Engineer: The target is a DUF1963 domain-containing protein from Kutzneria, possibly just one domain of it: MLRPVTTLMMYAGAADAGSTSTRTGGLPLLPADAEWPICGDCEGPQQFLAHVPLPDGPALAVFMCANDPGMCDAWKAGSGANAVVFTGHKTPLAAPEKGVTGLDDVTAITLRPTDIAYDYPLPGEDVLGQFGGEPMWIQDPETPDCPECGTVMGFVLQLEPHSSINFGAGAGYVFCCRPCERGEFLFQC

The starting minibinder is: SIRERIKAVFFFLADRFANLSPEEQQREAEALRRERRRQRRENGPSREEALAYQALQFYFFFRLYEGRFSRGEIEDRLDRIYEKQFGD

In silico complex, binder last:
């Protein structure tokens, strides 16, 4: 049977906070003069979630506001309370001194192709998500359109809660438009 | 009212989860996500079911504040969140 392969994101131990490999936690690899993303609801700094290398290209730095859960619309694509930033930079940007800016742990992730469809329960405690393929939506599908060109955005990854990540016991979803270098984040629960 | 049902479901779920270890809470949350996905495939959510899932979402959000807020303060935050997300 020739089926699309699910690619699992597997817990692979601790990572260095500035690692260029796939990870959650640590610091974003952004230029020293970059502005740390600010939440449109509370005006505080957003929480850095993940550094995600893309095939053949740059990486994504994924953020969501964690300063006031429920009041900041971190779950909603395009709300201004989350951000997905394209980067080719290799050195970390220091976090602001105030706000919930990062995770408790820095977690390395390795990719493992499998023939098994991505669904709950997950096939192991060390599964932290899936890379590529199709989203496994908890609620109705919510694939965003690119805010610049209007085309349907490409699915990048689905991230499961771990460490101090709290998606309301749900999952996070990252999308991008490679031609426009735009990314979007949302979560469902 | 819908607002009061959300608070009732929130505290019902909070009481249910109160004595679970973190590992047990994680397994229960995964089981609830699986059941929710199954029900959606078969029937779609009822209005009451949708409110219950929303209350579970708020429960996990408020875990970050557990022990820092009185019950009354949690109720006030649920009211504010309700008005923001569902208010007229």
């Amino acid at each position: 049977m020739l089926r699309p392969v699910t690619t699992l994101m597997m817990y692979a131990g601790a990572a260095d906070a500035g690692s260029t490999s796939t990870r959650t936690g640590g610091l974003p690899l952004l230029p020293a003069d970059a502005e740390w993303p600010i939440c449109g609801d509370c005006e505080g700094p957003q929480q850095f979630l993940a550094h995600v290398p893309l095939p053949d290209g740059p990486a994504l730095a994924v953020f969501m506001c964690a300063n006031d859960p429920g009041m900041c619309d971190a779950w909603k694509a395009g709300s201004g309370a989350n951000a997905v930033v394209f980067t080719g930079h290799k050195t970390p940007l220091a976090a602001p001194e105030k706000g919930v800016t990062g995770l408790d742990d820095v977690t390395a992730i390795t990719l493992r192709p499998t023939d098994i469809a991505y669904d709950y329960p997950l096939p192991g405690e060390d599964v932290l998500g899936q890379f590529g393929g199709e989203p496994m939506w908890i609620q109705d599908p919510e694939t965003p359109d690119c805010p610049e060109c209007g085309t349907v955005m490409g699915f990048v990854l689905q991230l499961e809660p771990h460490s101090s990540i709290n998606f309301g016991a749900g999952a996070g979803y990252v999308f991008c438009c490679r031609p426009c270098e735009r990314g979007e984040f949302l979560f469902q629960c | 009212s819908i607002r009061e049902r959300i608070k009732a479901v929130f505290f019902f779920l909070a009481d249910r989860f109160a004595n679970l270890s973190p590992e047990e809470q994680q397994r229960e949350a995964e089981a609830l996500r699986r059941e929710r996905r199954r029900q959606r495939r078969e029937n779609g959510p009822s209005r009451e079911e949708a409110l219950a899932y929303q209350a579970l979402q708020f429960y996990f959000f408020f875990r970050l504040y557990e022990g820092r807020f009185s019950r009354g303060e949690i109720e006030d935050r649920l009211d504010r969140i309700y008005e923001k997300q569902f208010g007229d």

Analyst: All structures and binding outcomes here are computed predictions, not measurements.

Engineer: The first candidate is R36->H/Q57->H. Binder R36, in helix 2, rests on target I138 and Q139, and binder Q57, in helix 3, on target C189. What happens?

Analyst: The pair is predicted to be harmless but no better, so the starting design stays. H36 has no steady contact and binder R33 loses its salt bridge to target E160, while H57 reaches target F187 as well as C189. Losses and gains may cancel.

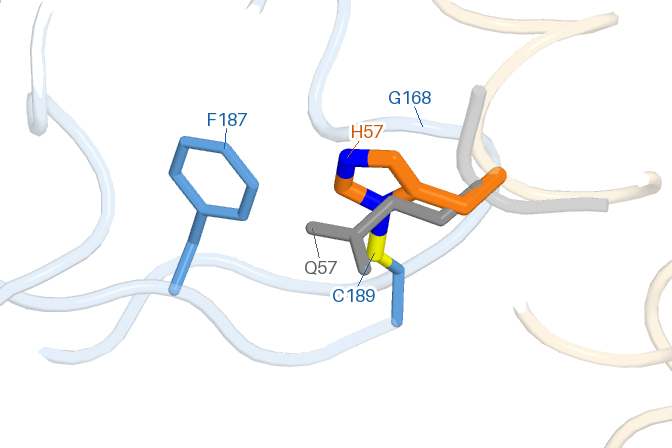
Q57->H beside target G168, F187 and C189, with the old side chain gray, the new one orange and the target blue. Each close-up shows one of several predicted models, with close polar atoms joined by dashes; the discussion ignores those that don't recur across predictions.

Engineer: What about R40->K/R80->Y? R40, in helix 2, lies against target Q139 and forms a salt bridge with D140. R80, in helix 4, only grazes target M71.

Analyst: It scores below the starting design, and no reliable pose emerges. Lysine keeps the charge but lacks arginine's broad hydrogen-bonding tip, which may matter, though the tyrosine could equally be responsible.

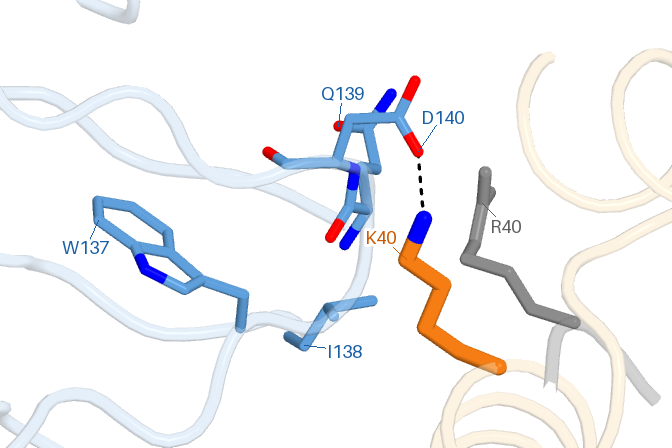
R40->K near target W137, I138, Q139 and D140.

Engineer: And R34->E/R80->K? R34, in helix 2, sits against target Y120 and P121 and hydrogen-bonds to the Y120 backbone, while R80 brushes M71.

Analyst: The modelled interface deteriorates, leaving the binder's placement uncertain. Glutamate is shorter and brings negative charge toward a stretch carrying target D119, a plausible cause that can't be separated from the lysine swap.

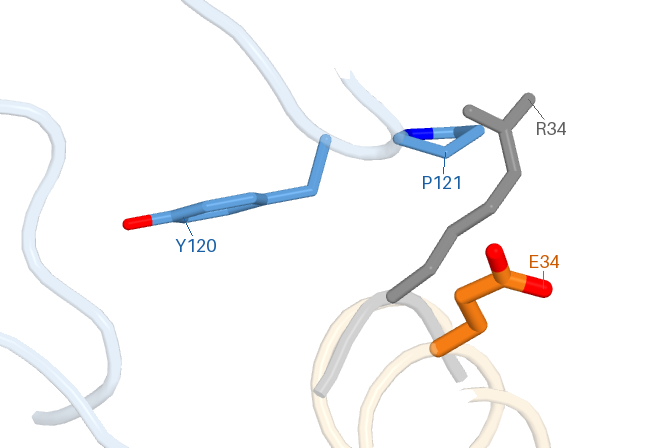
R34->E beside target Y120 and P121.

Engineer: Next is A50->K/F61->Q, both in helix 3. A50 has no steady contact, and F61 lies on target P69, G168 and F187.

Analyst: This scores above the start and becomes the best design so far. Q61 keeps P69 and hydrogen-bonds to the target's G70 backbone, and binder R33 picks up target P161. K50 stays off the target. An amide may suit the exposed loop backbone better than a ring, although neither swap is isolated.

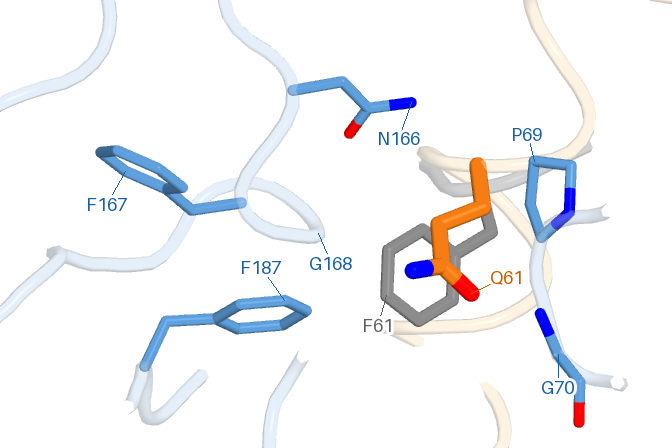
F61->Q among target P69, G70, N166, F167, G168 and F187.

Engineer: How does R33->Y do alone? This helix 2 arginine touches target Y120, I138, P161, A169 and G170, forms a salt bridge with E160, and hydrogen-bonds to Y120 and the A169 backbone.

Analyst: It is predicted to be very harmful, with no dependable pose. The site seems to need a flexible chain ending in a charged hydrogen-bond donor, and a rigid, neutral ring can't replace that.

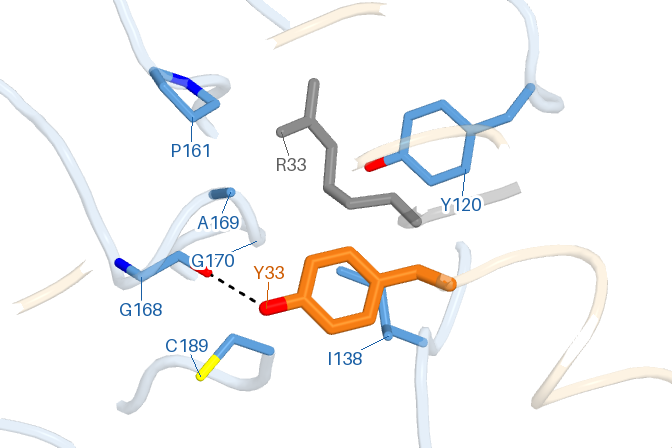
R33->Y among target Y120, I138, P161, G168, A169, G170 and C189.

Engineer: Suppose R36->H/Q57->H returns on the best design so far, where R36 skims target I138 and Q57 lies on F187 and C189.

Analyst: Now it scores far below, and the pose is unresolved. The contacts don't explain the difference, but swaps tolerated in one background evidently need not be tolerated in another.

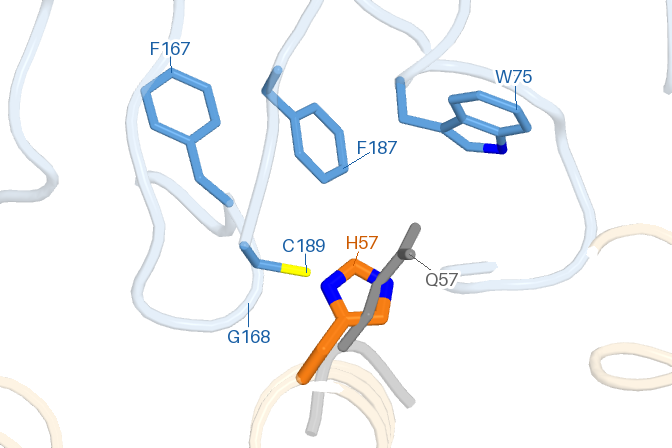
Q57->H near target W75, F167, G168, F187 and C189.

Engineer: What of L64->E, in helix 3? The leucine makes no lasting contact with the target.

Analyst: The modelled interface deteriorates sharply, and the binder has no convincing placement. With no steady contact to lose, the added negative charge is a suspect, since the target's binding face is rich in acidic residues.

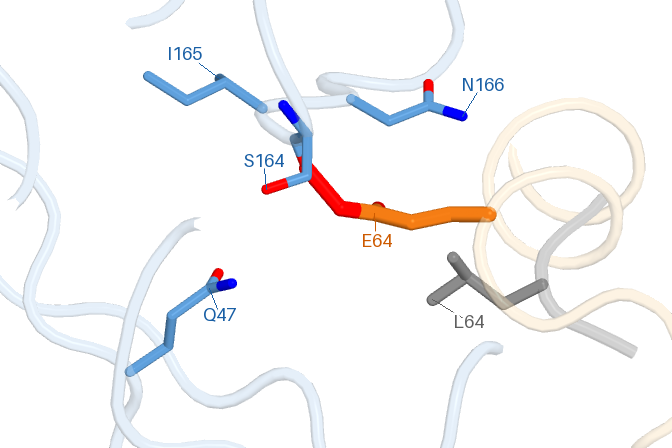
L64->E near target Q47, S164, I165 and N166.

Engineer: Then R34->N/Y82->W. R34 leans on target Y120 and P121, and Y82, in helix 4, has no steady partner.

Analyst: That scores below the best design so far. N34 keeps the same partners, and W82 finds none. Binder Q26 gains a hydrogen bond to the target's P161 backbone, but binder E30 loses target Y120 and L122, and R33 its hydrogen bond to Y120. The cost may lie with these neighbours.

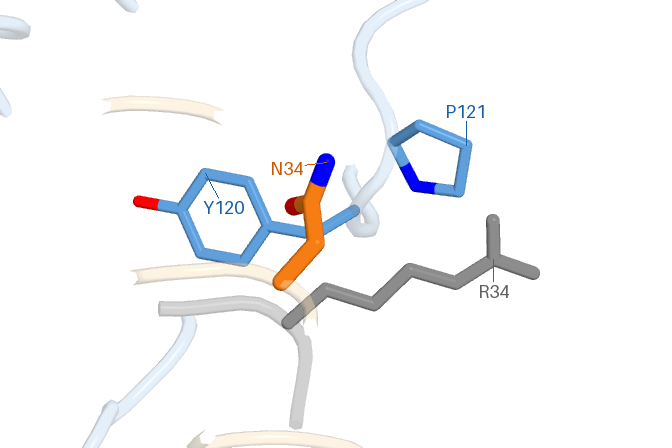
R34->N beside target Y120 and P121.

Engineer: How about F60->L/L64->R, in helix 3? F60 covers target G168 and A169, and its backbone hydrogen-bonds to N166. L64 still has no steady contact.

Analyst: The modelled interface improves, and both swaps are kept. L60 settles against N166, and R64 forms a salt bridge with target D104. A positive charge near that aspartate would fit glutamate's poor showing here, though L60 may contribute too.

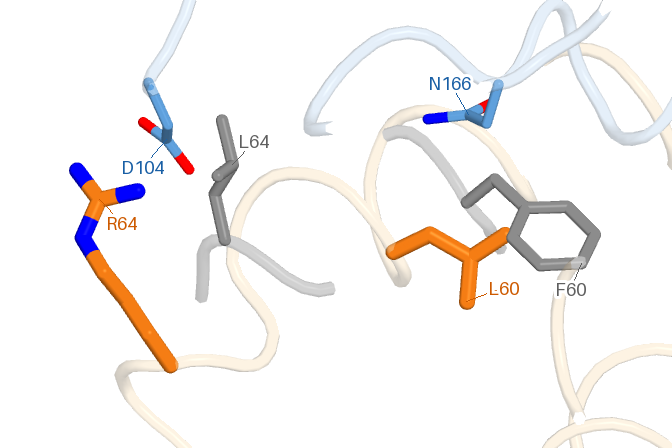
F60->L/L64->R by target D104 and N166, with the old binder laid onto the new pose.

Engineer: Next comes R40->S/I81->T. R40 touches target Q139, and I81, in helix 4, sits on target G70 and M71.

Analyst: They are predicted to be very harmful together, and no trustworthy pose remains. Serine probably can't span the gap, and threonine offers methionine less nonpolar surface. Either could account for it.

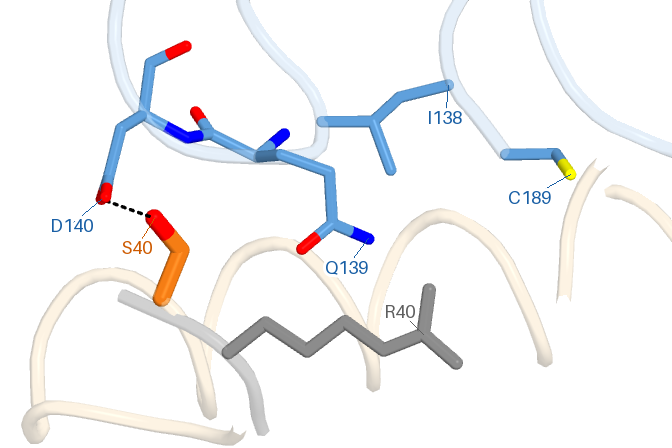
R40->S near target I138, Q139, D140 and C189.

Engineer: And R34->N by itself, with the arginine still against target Y120 and P121?

Analyst: It scores below the best design so far. N34 touches both, yet binder E30 again loses Y120 and L122, and R33 its hydrogen bond to Y120. This time the swap is isolated, suggesting that the long arginine helps seat this part of helix 2.

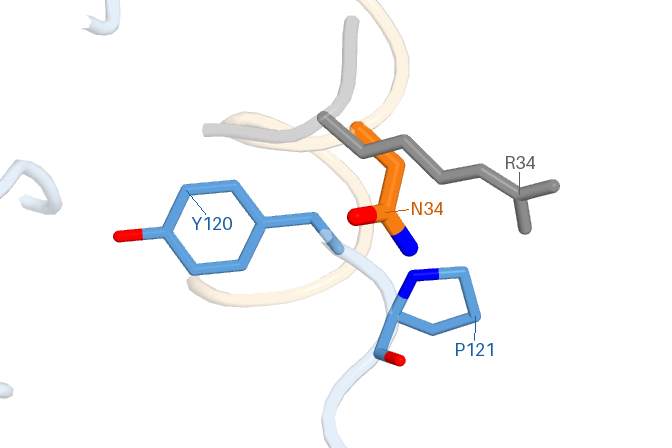
R34->N next to target Y120 and P121.

Engineer: What does Q26->L/F58->W do? Q26, in helix 2, just brushes target P161, H162 and S163. F58, in helix 3, rests on target P69.

Analyst: The pair is predicted to be helpful and carries forward. L26 sits against P161, and W58 stays on P69. Binder F62 also reaches P69, and binder Y65 touches and hydrogen-bonds to target D104. Proline rings plausibly welcome both leucine and a broad aromatic face, but the credit can't be divided.

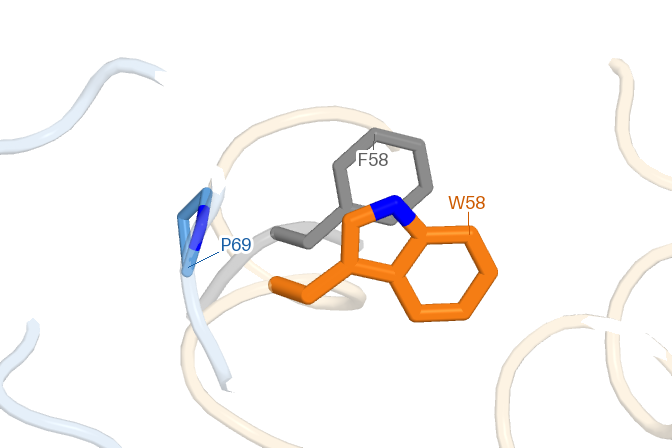
F58->W against target P69.

Engineer: Take Q57->L/R64->M. Q57 lies on target P69 and F187, with its backbone hydrogen-bonded to N166. R64 pairs with target D104 and touches S164.

Analyst: The modelled interface deteriorates badly. The pose shifts, L57 lands on target G168 and C189, and M64 holds nothing steadily. Binder L26, R37 and P45 lose target P161, I138 and Q139, respectively. Removing the salt bridge may unseat the binder, though L57 could share the blame.

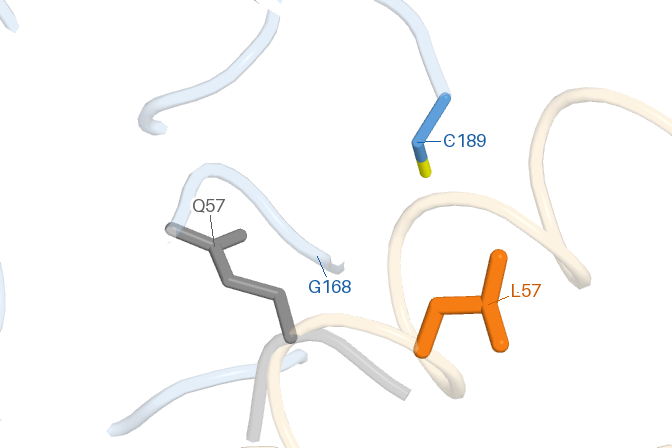
Q57->L near target G168 and C189, with the old binder laid onto the new pose.

Engineer: What about R36->Q/R41->K, in helix 2? R36 is in faint contact with target I138, Q139 and C189, and R41 forms a salt bridge with D119.

Analyst: It scores far below the best design so far. Q36 has no steady partner, and K41 hardly reaches D119. Binder E30, R37 and R40 also lose their packing on target Y120, I138 and Q139, respectively. Arginine's reach may matter at one position or both.

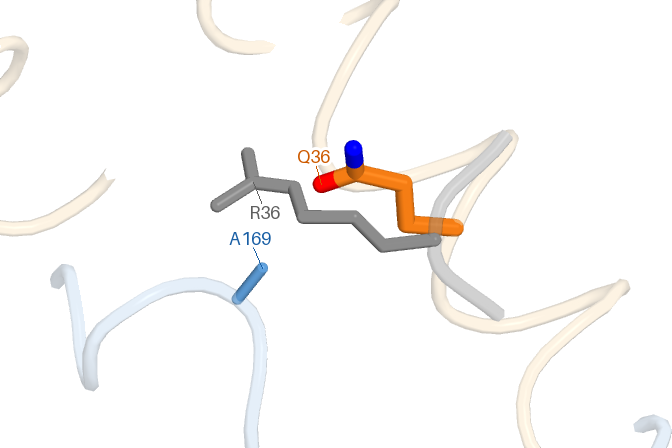
R36->Q near target A169, with the old binder laid onto the new pose.

Engineer: Now G67->L, in the binder loop after helix 3, where glycine has no steady target contact.

Analyst: The modelled interface improves, making this the best design so far. L67 doesn't engage the target either. Binder R37 now packs against target D119, and L60 against G168 and A169, while F62 leaves P69. The effect looks indirect, perhaps through a less flexible loop, but the contacts don't establish that.

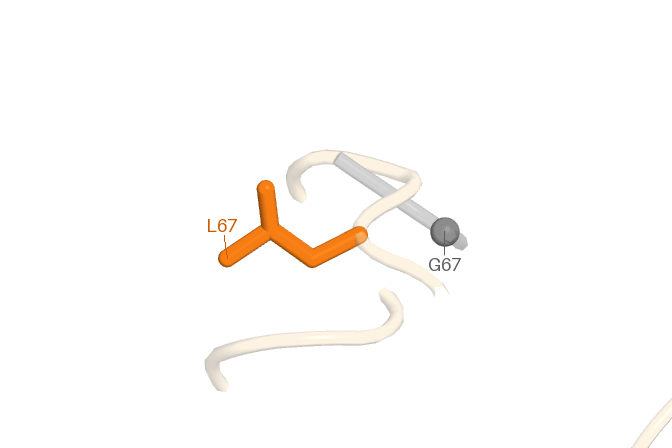
G67->L, with no target residue close enough to draw.

Engineer: How does Q57->H/Q85->L fare? Q57 rests on target P69 and F187, and Q85, in helix 4, hydrogen-bonds to target D73.

Analyst: It is predicted to be very harmful. H57 hydrogen-bonds to target N166 and the G168 backbone and touches F167, G168 and F187, while L85 meets W75. Binder Q61 and Y65 gain target P69 and V100. But the D73 bond goes, and binder E30, R37 and R40 lose contacts with target Y120, D119 and W137. The local gains may come at helix 2's expense.

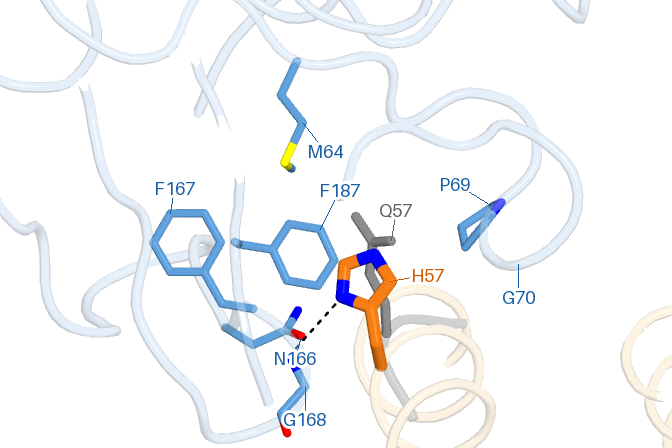
Q57->H among target M64, P69, G70, N166, F167, G168 and F187.

Engineer: And Q61->M? The glutamine now hydrogen-bonds to the backbone of target A66.

Analyst: That scores far below the best design so far. M61 lies on P69 without the hydrogen bond. Binder K84 gains a salt bridge to target D41, but binder L26, E30 and L56 lose target H162, L122 and G168. Together with the earlier phenylalanine, this suggests the site prefers an amide to nonpolar packing.

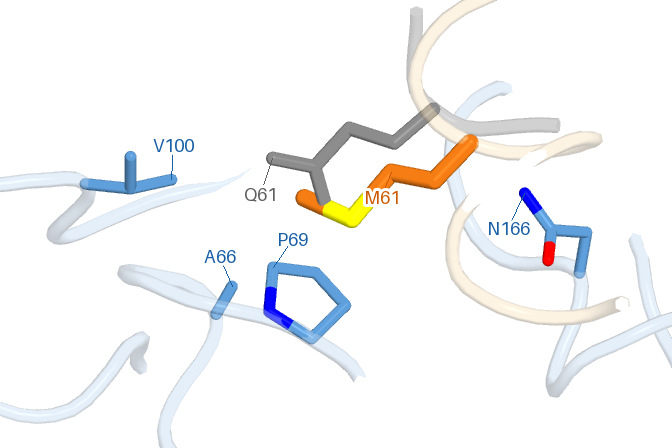
Q61->M near target A66, P69, V100 and N166.

Engineer: Which design comes out best overall?

Analyst: The one carrying Q26->L/A50->K/F58->W/F60->L/F61->Q/L64->R/G67->L, which scores far above the start and has a confidently predicted interface: SIRERIKAVFFFLADRFANLSPEEQLREAEALRRERRRQRRENGPSREEKLAYQALQWYLQFRRYELRFSRGEIEDRLDRIYEKQFGD

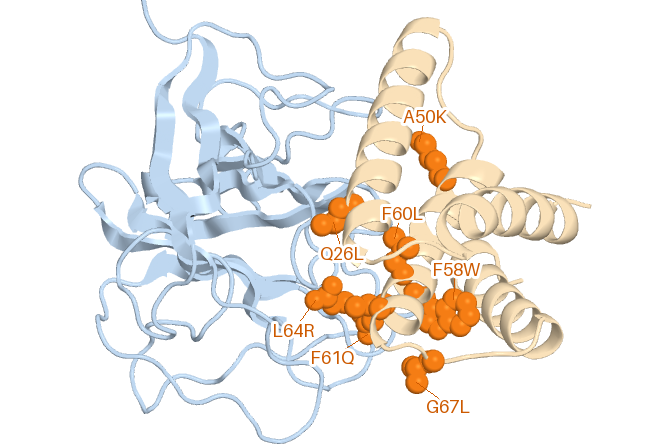
The whole final complex, with the target pale blue, the binder pale orange and side chains that differ from the start as orange spheres.

Engineer: So what does this target want from a binder?

Analyst: The predictions favor arginines along helix 2, facing the target's acids and exposed backbone. Binder R33 pairs with target E160, R37 and R41 with D119, and R34 lies on Y120 and P121. R36 bonds to the A169 and C189 backbone, and R40 to that of W137 and Q139.

In helix 3, they favor Q61 for the target's A66 backbone, R64 and Y65 for D104, and Q57 against P69 and F187. Nonpolar side chains suit the spots between, with binder L26 on target P161, W58 on P69 and L60 by G168 and A169. Helix 4 sets I81 on target M71, R77 against D68, and K84 and Q85 against D73. The loop favors leucine over glycine at 67.

They argue against tyrosine at 33, a shorter side chain at 34, negative charge at 64 and methionine at 61. Changes at 36, 40, 41, 57, 81 and 85 also look risky, though those come only in pairs. Even a swap that adds local contacts is suspect if it loosens helix 2.